The target is the bacterial molybdopterin synthase sulfur carrier subunit: MKVKVKFFAILRERAGTGEITKEIRKGSTVAELWEALQRDYSKLAPVDMRLLYAVNQVYVKADYVLKERDEVVFVPPVSGGS

The starting antibody Fv, with heavy and light chains each numbered sequentially, is: VH: QVQLQESGPGLVKPSETLSLTCTVSGFSITGHRWHWVRQAPGKGLEWLGVIFVGEPPEYNTPFTSRLTISVDTSKNQFSLKLSSVTAADTAVYYCARMLIFPLDHWGQGTLVTVSS VL: EIVLTQSPDFQSVTPKEKVTITCRASQSVSNALHWYQQKPDQSPKLLIKHASTLESGIPSRFSGSGSGTDFTLTINSLEAEDAATYYCQQYFKRPTTFGQGTKLEIK

Predicted starting complex, target first:
Amino acid sequence: MKVKVKFFAILRERAGTGEITKEIRKGSTVAELWEALQRDYSKLAPVDMRLLYAVNQVYVKADYVLKERDEVVFVPPVSGGS
Amino acid sequence: QVQLQESGPGLVKPSETLSLTCTVSGFSITGHRWHWVRQAPGKGLEWLGVIFVGEPPEYNTPFTSRLTISVDTSKNQFSLKLSSVTAADTAVYYCARMLIFPLDHWGQGTLVTVSS
Amino acid sequence: EIVLTQSPDFQSVTPKEKVTITCRASQSVSNALHWYQQKPDQSPKLLIKHASTLESGIPSRFSGSGSGTDFTLTINSLEAEDAATYYCQQYFKRPTTFGQGTKLEIK
Repeated sequence: MKVKVKFFAILRERAGTGEITKEIRKGSTVAELWEALQRDYSKLAPVDMRLLYAVNQVYVKADYVLKERDEVVFVPPVSGGS
Repeated sequence: QVQLQESGPGLVKPSETLSLTCTVSGFSITGHRWHWVRQAPGKGLEWLGVIFVGEPPEYNTPFTSRLTISVDTSKNQFSLKLSSVTAADTAVYYCARMLIFPLDHWGQGTLVTVSS
Repeated sequence: EIVLTQSPDFQSVTPKEKVTITCRASQSVSNALHWYQQKPDQSPKLLIKHASTLESGIPSRFSGSGSGTDFTLTINSLEAEDAATYYCQQYFKRPTTFGQGTKLEIK
């Protein structure tokens, strides 16, 4: 299934793009999507802070199961500075 | 609709603690980042700090020793305490919501005057 | 910390004119720059997010551009109600910071 991922702020810089379409296994969670993106984008791999997850402009928990055409945003926590 | 309202004493004596509460209505306080921003009379905006429920708050560097931000989920409120105030802490204090980085909802602001 | 410097600090403007306000960051903030309008005795209001995206409900005469260190807010046909102070903000890197403000007054 396919989802849209938007990158903002430092994550946009590290990903080198503001938006992608990612194909993932049906039944994947938002946390599993993040881990897959860290494997695809080497500059995201060092981001080991806890993130907030937003799907379709609503914050969700890490175990939220993604649906076809979901729009996903990863948001650094309040302590996300270097 | 989301509404934020600051409340607390408008007058605080020097060396005492400034204490404000932001009441959030129309939306749960859980799952969003909540900010305090102040503005001294005739001056620009100054970011104070942010809290996300279940995480430690983050403070702007000049305030790390004096500022406490906390949350009360049962009342859908978050609060600010600023200790050891001086006249330089006289300002309008705003609470604000952050959805995805911009501050998209602001309270009306409350003026706090630090005076003897 | 990232310093945002706005220009001009103050501008006296005529209705129907095009007005340009700039914001320069001391280091790159990518597109993580947002614009706020503050009318007298009011709280700030989000105008533009992520450098160029107009917030819902904001008139189309407002636009934003730029990336990296140099950003511009444009009002294409100024209206009297646009008399306000305008602030840029970055949240690319902690702590979030604001520019010093640009005050627009009607001639």

All structures and binding outcomes here are computed rather than measured.

Problem. Heavy Phe101 rests on target Phe8, Val75 and Pro76, and light Phe92 on target Ala9, Ile10 and Glu13. Where does heavy Phe101Ser/light Phe92Tyr belong: predicted stronger binder, weaker binder, or no change?

Solution. Weaker binder, so the starting design remains the parent, the best so far on which each round builds. No reliable pose emerges. Losing the heavy-chain ring plausibly costs hydrophobic contact, but either mutation could be responsible.

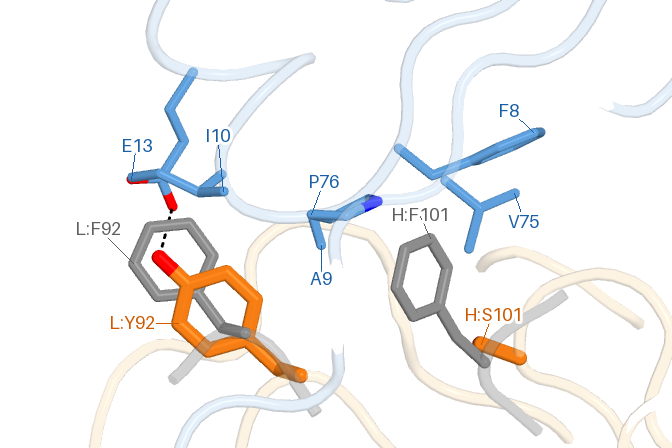
Heavy Phe101Ser/light Phe92Tyr, with old side chains gray, new ones orange, and target Phe8, Ala9, Ile10, Glu13, Val75 and Pro76 blue. Here and below, any dashes link polar atoms that lie close in one sampled model; the description keeps to bonds found in a majority of the models.

Problem. Heavy Ile100 touches target Phe8 and Val73. Would you expect heavy Ile100Val to be affinity-enhancing, affinity-reducing, or affinity-neutral?

Solution. Affinity-reducing, by prediction. The binding geometry is uncertain, but valine is a carbon smaller and may fill this hydrophobic patch less well.

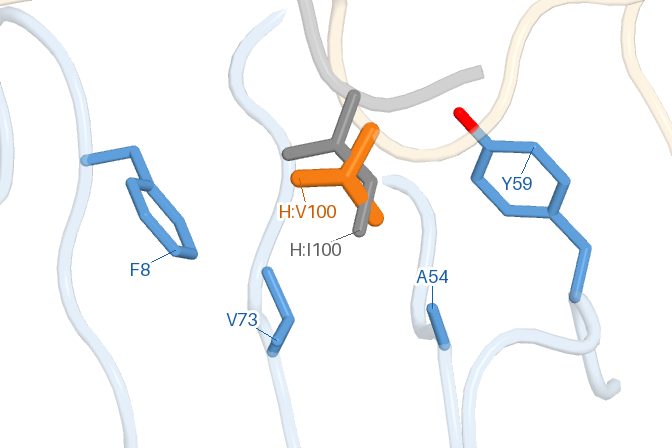
Heavy Ile100Val beside target Phe8, Ala54, Tyr59 and Val73.

Problem. Light Asn31 lies against target Arg12. In deciding what to keep, should we expect light Asn31Asp to bind worse than the parent?

Solution. Yes, it is predicted to be worse. An acid beside arginine suggests a salt bridge, but there is no dependable pose to show one or to explain the loss.

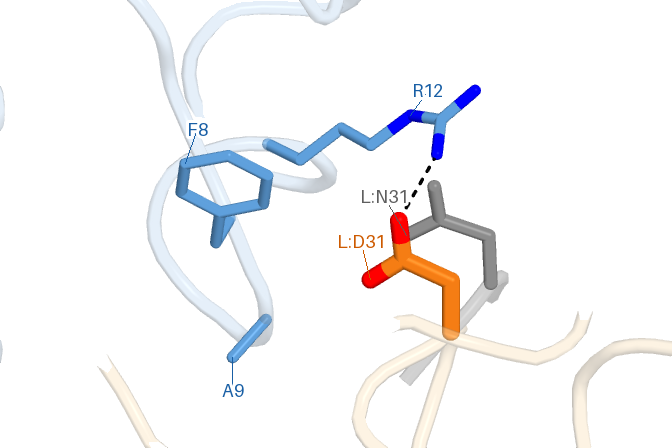
Light Asn31Asp with target Phe8, Ala9 and Arg12.

Problem. Suppose light Asn31Arg replaces that same neighbour of target Arg12. Would that be an upgrade for predicted binding?

Solution. No, a downgrade, again without a settled pose. The arginines might repel, but since both charges fare worse, the site may simply suit a small neutral amide.

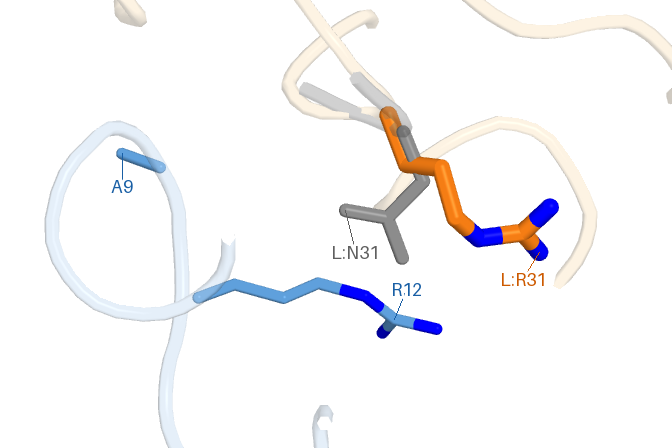
Light Asn31Arg near target Ala9 and Arg12.

Problem. Heavy Ile100Tyr puts a ring where isoleucine meets target Phe8 and Val73. Is it a gain-of-affinity mutation?

Solution. No, predicted affinity is about the same, and the parent stays. Tyrosine keeps those partners, adds target Ala54 and Gln57, and hydrogen-bonds to the latter's backbone. Light Tyr91 reaches target Val78, while light Ser30 loses its hydrogen bond to target Arg12. Gains and losses may cancel.

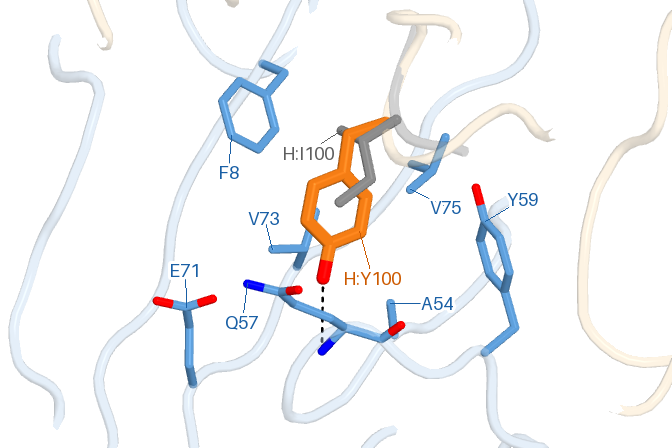
Heavy Ile100Tyr among target Phe8, Ala54, Gln57, Tyr59 and Val73.

Problem. Heavy Phe52 leans on target Leu52. Does heavy Phe52Leu make a stronger binder, a weaker one, or no change?

Solution. A far stronger predicted binder, and the new parent. The leucine touches target Tyr59 as well as target Leu52. Heavy Gly31 forms a backbone-to-backbone hydrogen bond with that tyrosine, heavy Arg33 settles against it, and heavy Glu55 meets target Leu52. In exchange, heavy Arg33 loses its bond to the target Pro76 backbone, and heavy Ile100 loses contact with target Phe8 and Val73. The smaller side chain probably lets the heavy loops reseat around target Tyr59.

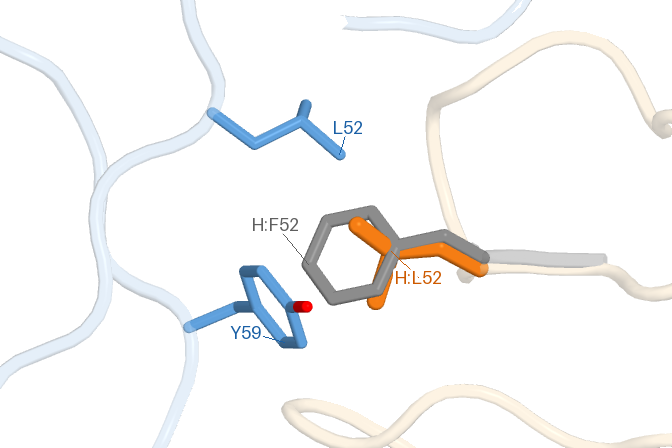
Heavy Phe52Leu with target Leu52 and Tyr59, the old binder overlaid on the new pose.

Problem. Heavy Phe101 now covers target Phe8 and Val75. How would you categorise heavy Phe101Ala: affinity-enhancing, affinity-reducing, or affinity-neutral?

Solution. Sharply affinity-reducing in the prediction. Alanine makes no lasting contact, heavy Ile100 shifts from target Gln57 and Tyr59 to target Phe8 and Val73, and heavy Glu58 leaves target Val78. A methyl group seems too small to replace the ring.

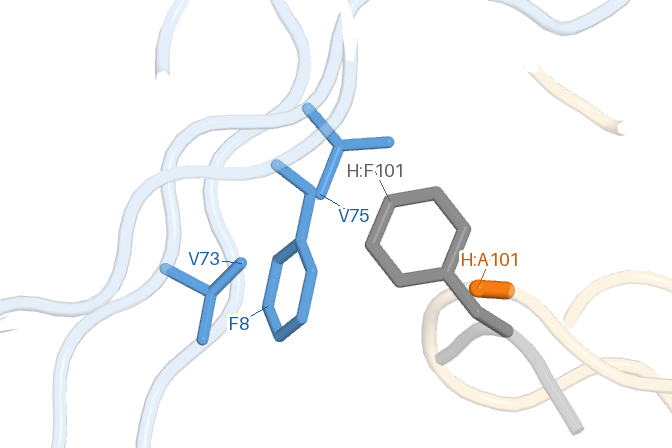
Heavy Phe101Ala facing target Phe8, Val73 and Val75.

Problem. Heavy Phe101Tyr/light Phe92Met changes the ring on target Phe8 and Val75 and the ring on target Ala9, Ile10 and Glu13. Should this variant bind worse than the parent?

Solution. No, it is predicted to bind better, and both mutations are carried forward. Each new residue keeps its predecessor's partners, and light Tyr91 gains contact with target Ala9. Flexible methionine may fit the helix more closely while tyrosine preserves aromatic packing, but neither can be credited alone.

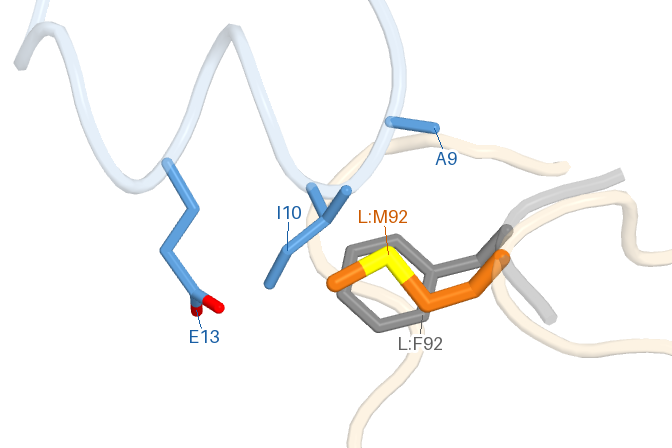
Light Phe92Met against target Ala9, Ile10 and Glu13.

Problem. Suppose light Tyr91Phe removes the hydroxyl from the residue now touching target Ala9. Is that an upgrade?

Solution. No, a large downgrade in modelled binding. Phenylalanine only grazes that alanine, light Arg94 loses its hydrogen bond to the target Pro76 backbone, and heavy Ile100 leaves target Gln57 and Tyr59. New heavy-chain contacts with target Val78 and Ser79 do not compensate. The hydroxyl may help position the light loop.

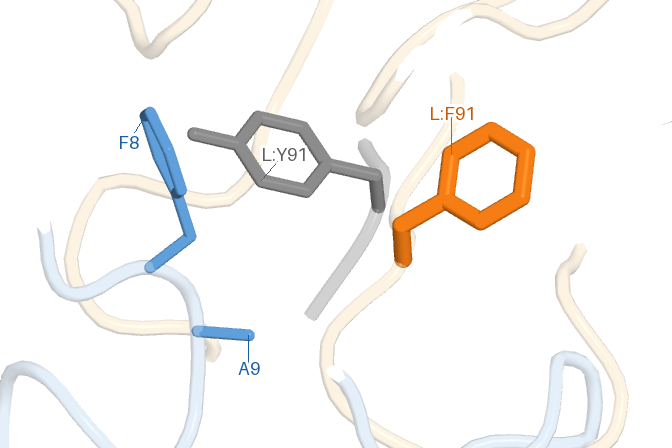
Light Tyr91Phe beside target Phe8 and Ala9.

Problem. In this parent, heavy Ile100 spans target Phe8, Gln57, Tyr59 and Val73, while heavy Tyr101 meets target Phe8 and Val75. Does heavy Ile100Leu/Tyr101Leu gain affinity?

Solution. No, predicted affinity falls steeply. Heavy Leu100 keeps only target Phe8 and Val73, and heavy Leu101 only target Phe8. Light Tyr91 trades target Ala9 for Val78, and light Arg94 loses its bonds to the backbone of target Pro76 and Pro77. Shape apparently matters as well as hydrophobicity, though the mutations' effects cannot be separated.

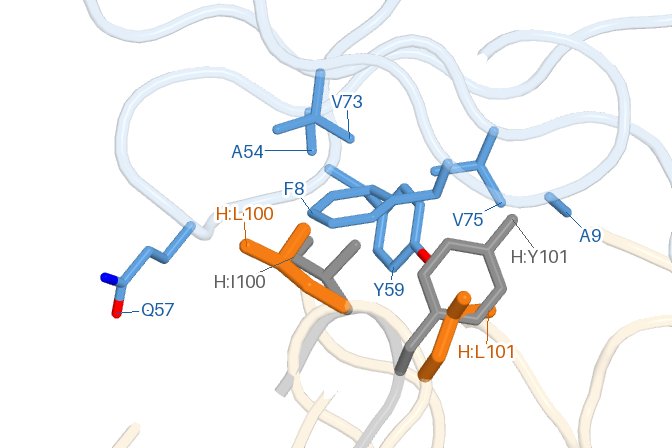
Heavy Ile100Leu/Tyr101Leu among target Phe8, Gln57, Tyr59, Val73 and Val75.

Problem. Heavy Arg33 lies against target Tyr59 and hydrogen-bonds to it, while light Ser30 merely brushes target Arg12 and Glu13. Which bin takes heavy Arg33Ser/light Ser30Leu: stronger, weaker, or no change?

Solution. Much weaker, as computed. Light Leu30 rests on target Glu13, but heavy Ser33 hardly reaches target Tyr59, and contacts elsewhere with target Gln57, Ala9 and Pro76 are lost. Shortening the arginine is a likely cause, although this round does not isolate it.

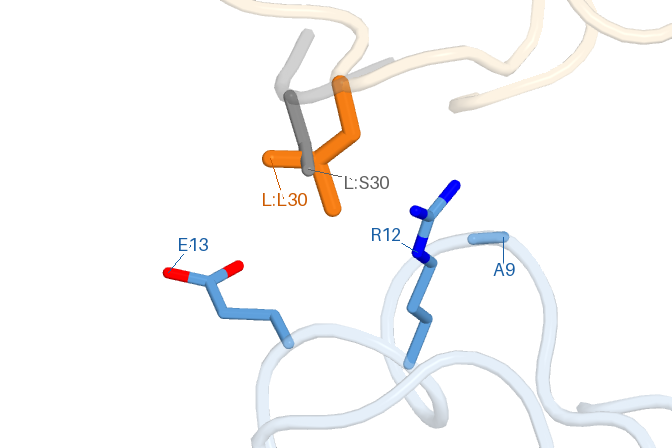
Light Ser30Leu near target Ala9, Arg12 and Glu13.

Problem. Heavy Arg33Tyr/Glu58Gln replaces the same partner of target Tyr59, along with a glutamate that skims target Val78. Is it affinity-enhancing, affinity-reducing, or affinity-neutral?

Solution. It is predicted to be strongly affinity-reducing, with no trustworthy pose to inspect. Both pairs that remove heavy Arg33 fare badly, which suggests, without proving, that its long, hydrogen-bonding side chain matters.

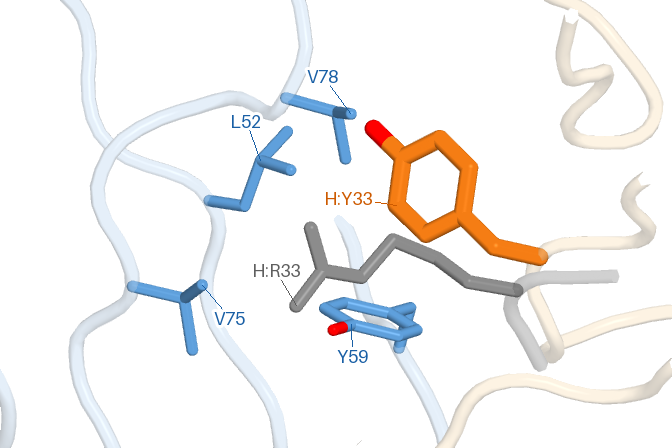
Heavy Arg33Tyr with target Leu52, Tyr59, Val75 and Val78.

Problem. Light Ser30 sits at the fringe of target Arg12 and Glu13, and light Tyr91 contacts target Ala9. Should we expect light Ser30Asn/Tyr91Gln to bind worse than the parent?

Solution. Yes, predicted binding is worse. Light Asn30 hydrogen-bonds to target Arg12, but light Gln91 scarcely meets target Ala9, and light Arg94 releases the backbone of target Pro76 and Pro77. The resemblance to light Tyr91Phe hints that losing the tyrosine outweighs the new bond.

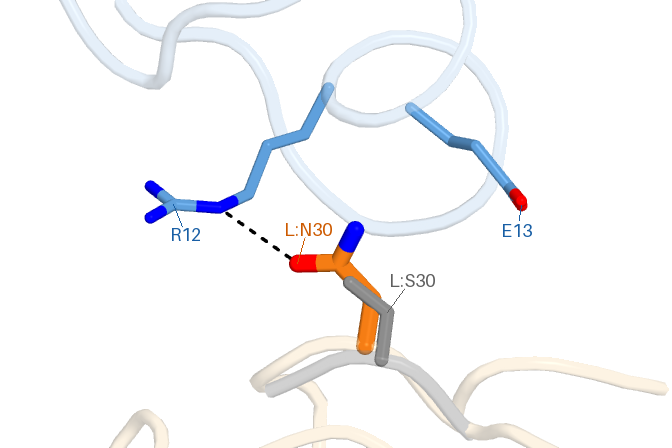
Light Ser30Asn beside target Arg12 and Glu13.

Problem. Heavy Met98 has no consistent contact with the target. Suppose we swap in heavy Met98Glu: would that be an upgrade?

Solution. Yes, an upgrade in predicted binding, and it becomes the parent. Glutamate hydrogen-bonds to target Tyr59, with no other contacts gained or lost. Its carboxylate is a good acceptor, so that added bond probably explains the improvement.

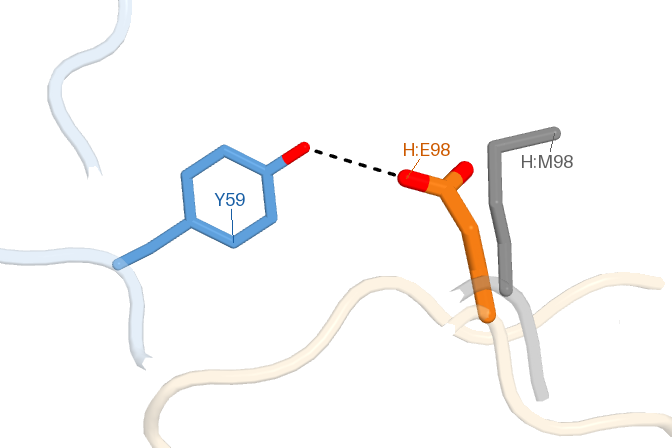
Heavy Met98Glu next to target Tyr59.

Problem. Heavy Leu99 sits against target Gln57. Is heavy Leu99Tyr a gain-of-affinity mutation?

Solution. No, computed affinity drops greatly. Tyrosine keeps that contact and adds target Ala54, and both it and heavy His32 bond to the target Gln57 backbone. Heavy Trp47 reaches target Ser79, while heavy Ile100 exchanges target Gln57 for Phe8. These contacts do not explain the drop, though the bulkier ring might strain the loop.

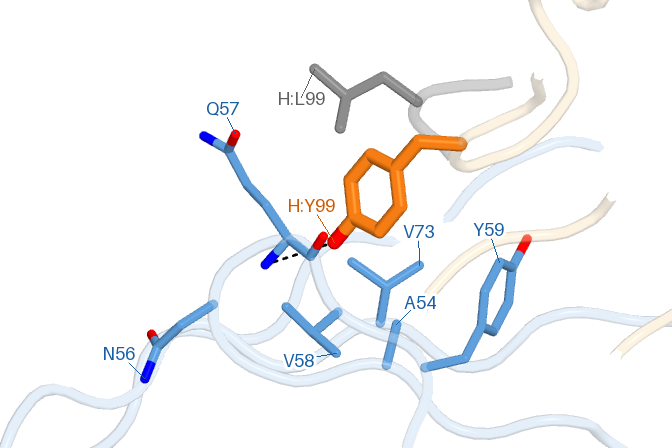
Heavy Leu99Tyr among target Ala54, Asn56, Gln57 and Tyr59.

Problem. Heavy Ile100 now touches target Ala54, Gln57, Tyr59 and Val73, and heavy Tyr101 still covers target Phe8 and Val75. Does heavy Ile100Asp/Tyr101Phe sort as stronger, weaker, or no change?

Solution. A far weaker predicted binder, with no credible pose. Phenylalanine serves at heavy position 101 in earlier parents, so suspicion falls on placing a charged aspartate against a largely hydrophobic patch, though it is not tested alone.

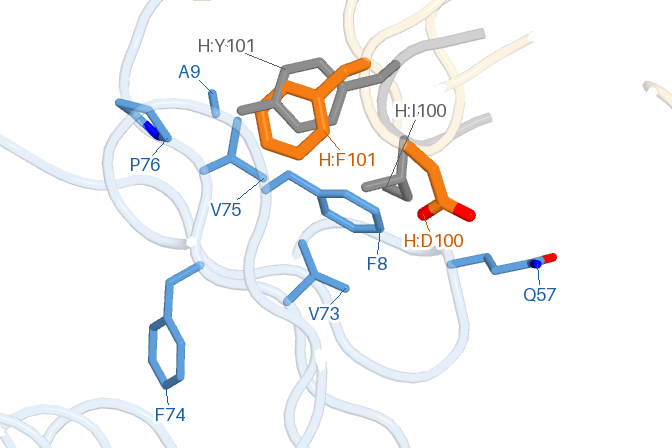
Heavy Ile100Asp/Tyr101Phe with target Phe8, Gln57, Val73 and Val75.

The top-ranked design carries heavy Phe52Leu/Met98Glu/Phe101Tyr and light Phe92Met. Its interface is modelled with confidence, and it is predicted to bind far better than the start: VH: QVQLQESGPGLVKPSETLSLTCTVSGFSITGHRWHWVRQAPGKGLEWLGVILVGEPPEYNTPFTSRLTISVDTSKNQFSLKLSSVTAADTAVYYCARELIYPLDHWGQGTLVTVSS VL: EIVLTQSPDFQSVTPKEKVTITCRASQSVSNALHWYQQKPDQSPKLLIKHASTLESGIPSRFSGSGSGTDFTLTINSLEAEDAATYYCQQYMKRPTTFGQGTKLEIK

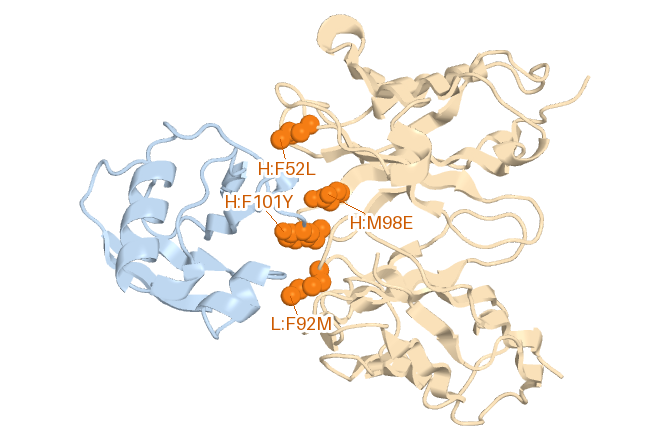
The whole final complex, with the target pale blue, the binder pale orange, and side chains that differ from the start as orange spheres.

What, then, does this target want? The predictions favor surrounding target Tyr59 with a compact leucine at heavy 52 and hydrogen bonds from heavy Glu98, heavy Arg33 and the heavy Gly31 backbone. Nearby, heavy Glu55 forms a salt bridge with target Arg50. They also favor an aromatic ring at heavy 101 over target Phe8 and Val75, leucine at heavy 99 against target Gln57, and a substantial hydrophobic residue at heavy 100 over target Val73. Isoleucine fills that last role, and tyrosine ties with it in the starting design.

On the light chain, the favored arrangement puts neutral Asn31 against target Arg12, Tyr91 against target Ala9, and Met92 along target Ala9, Ile10 and Glu13, with Arg94 bonding to the target Val78 backbone.

The predictions argue against shrinking heavy 100 or 101, putting tyrosine at heavy 99, charging light 31 or replacing light Tyr91. Less directly, through paired mutations, they warn against removing heavy Arg33 or placing an acid at heavy 100. Across the series, a side chain that suits the whole interface appears to matter more than one that merely adds contacts of its own.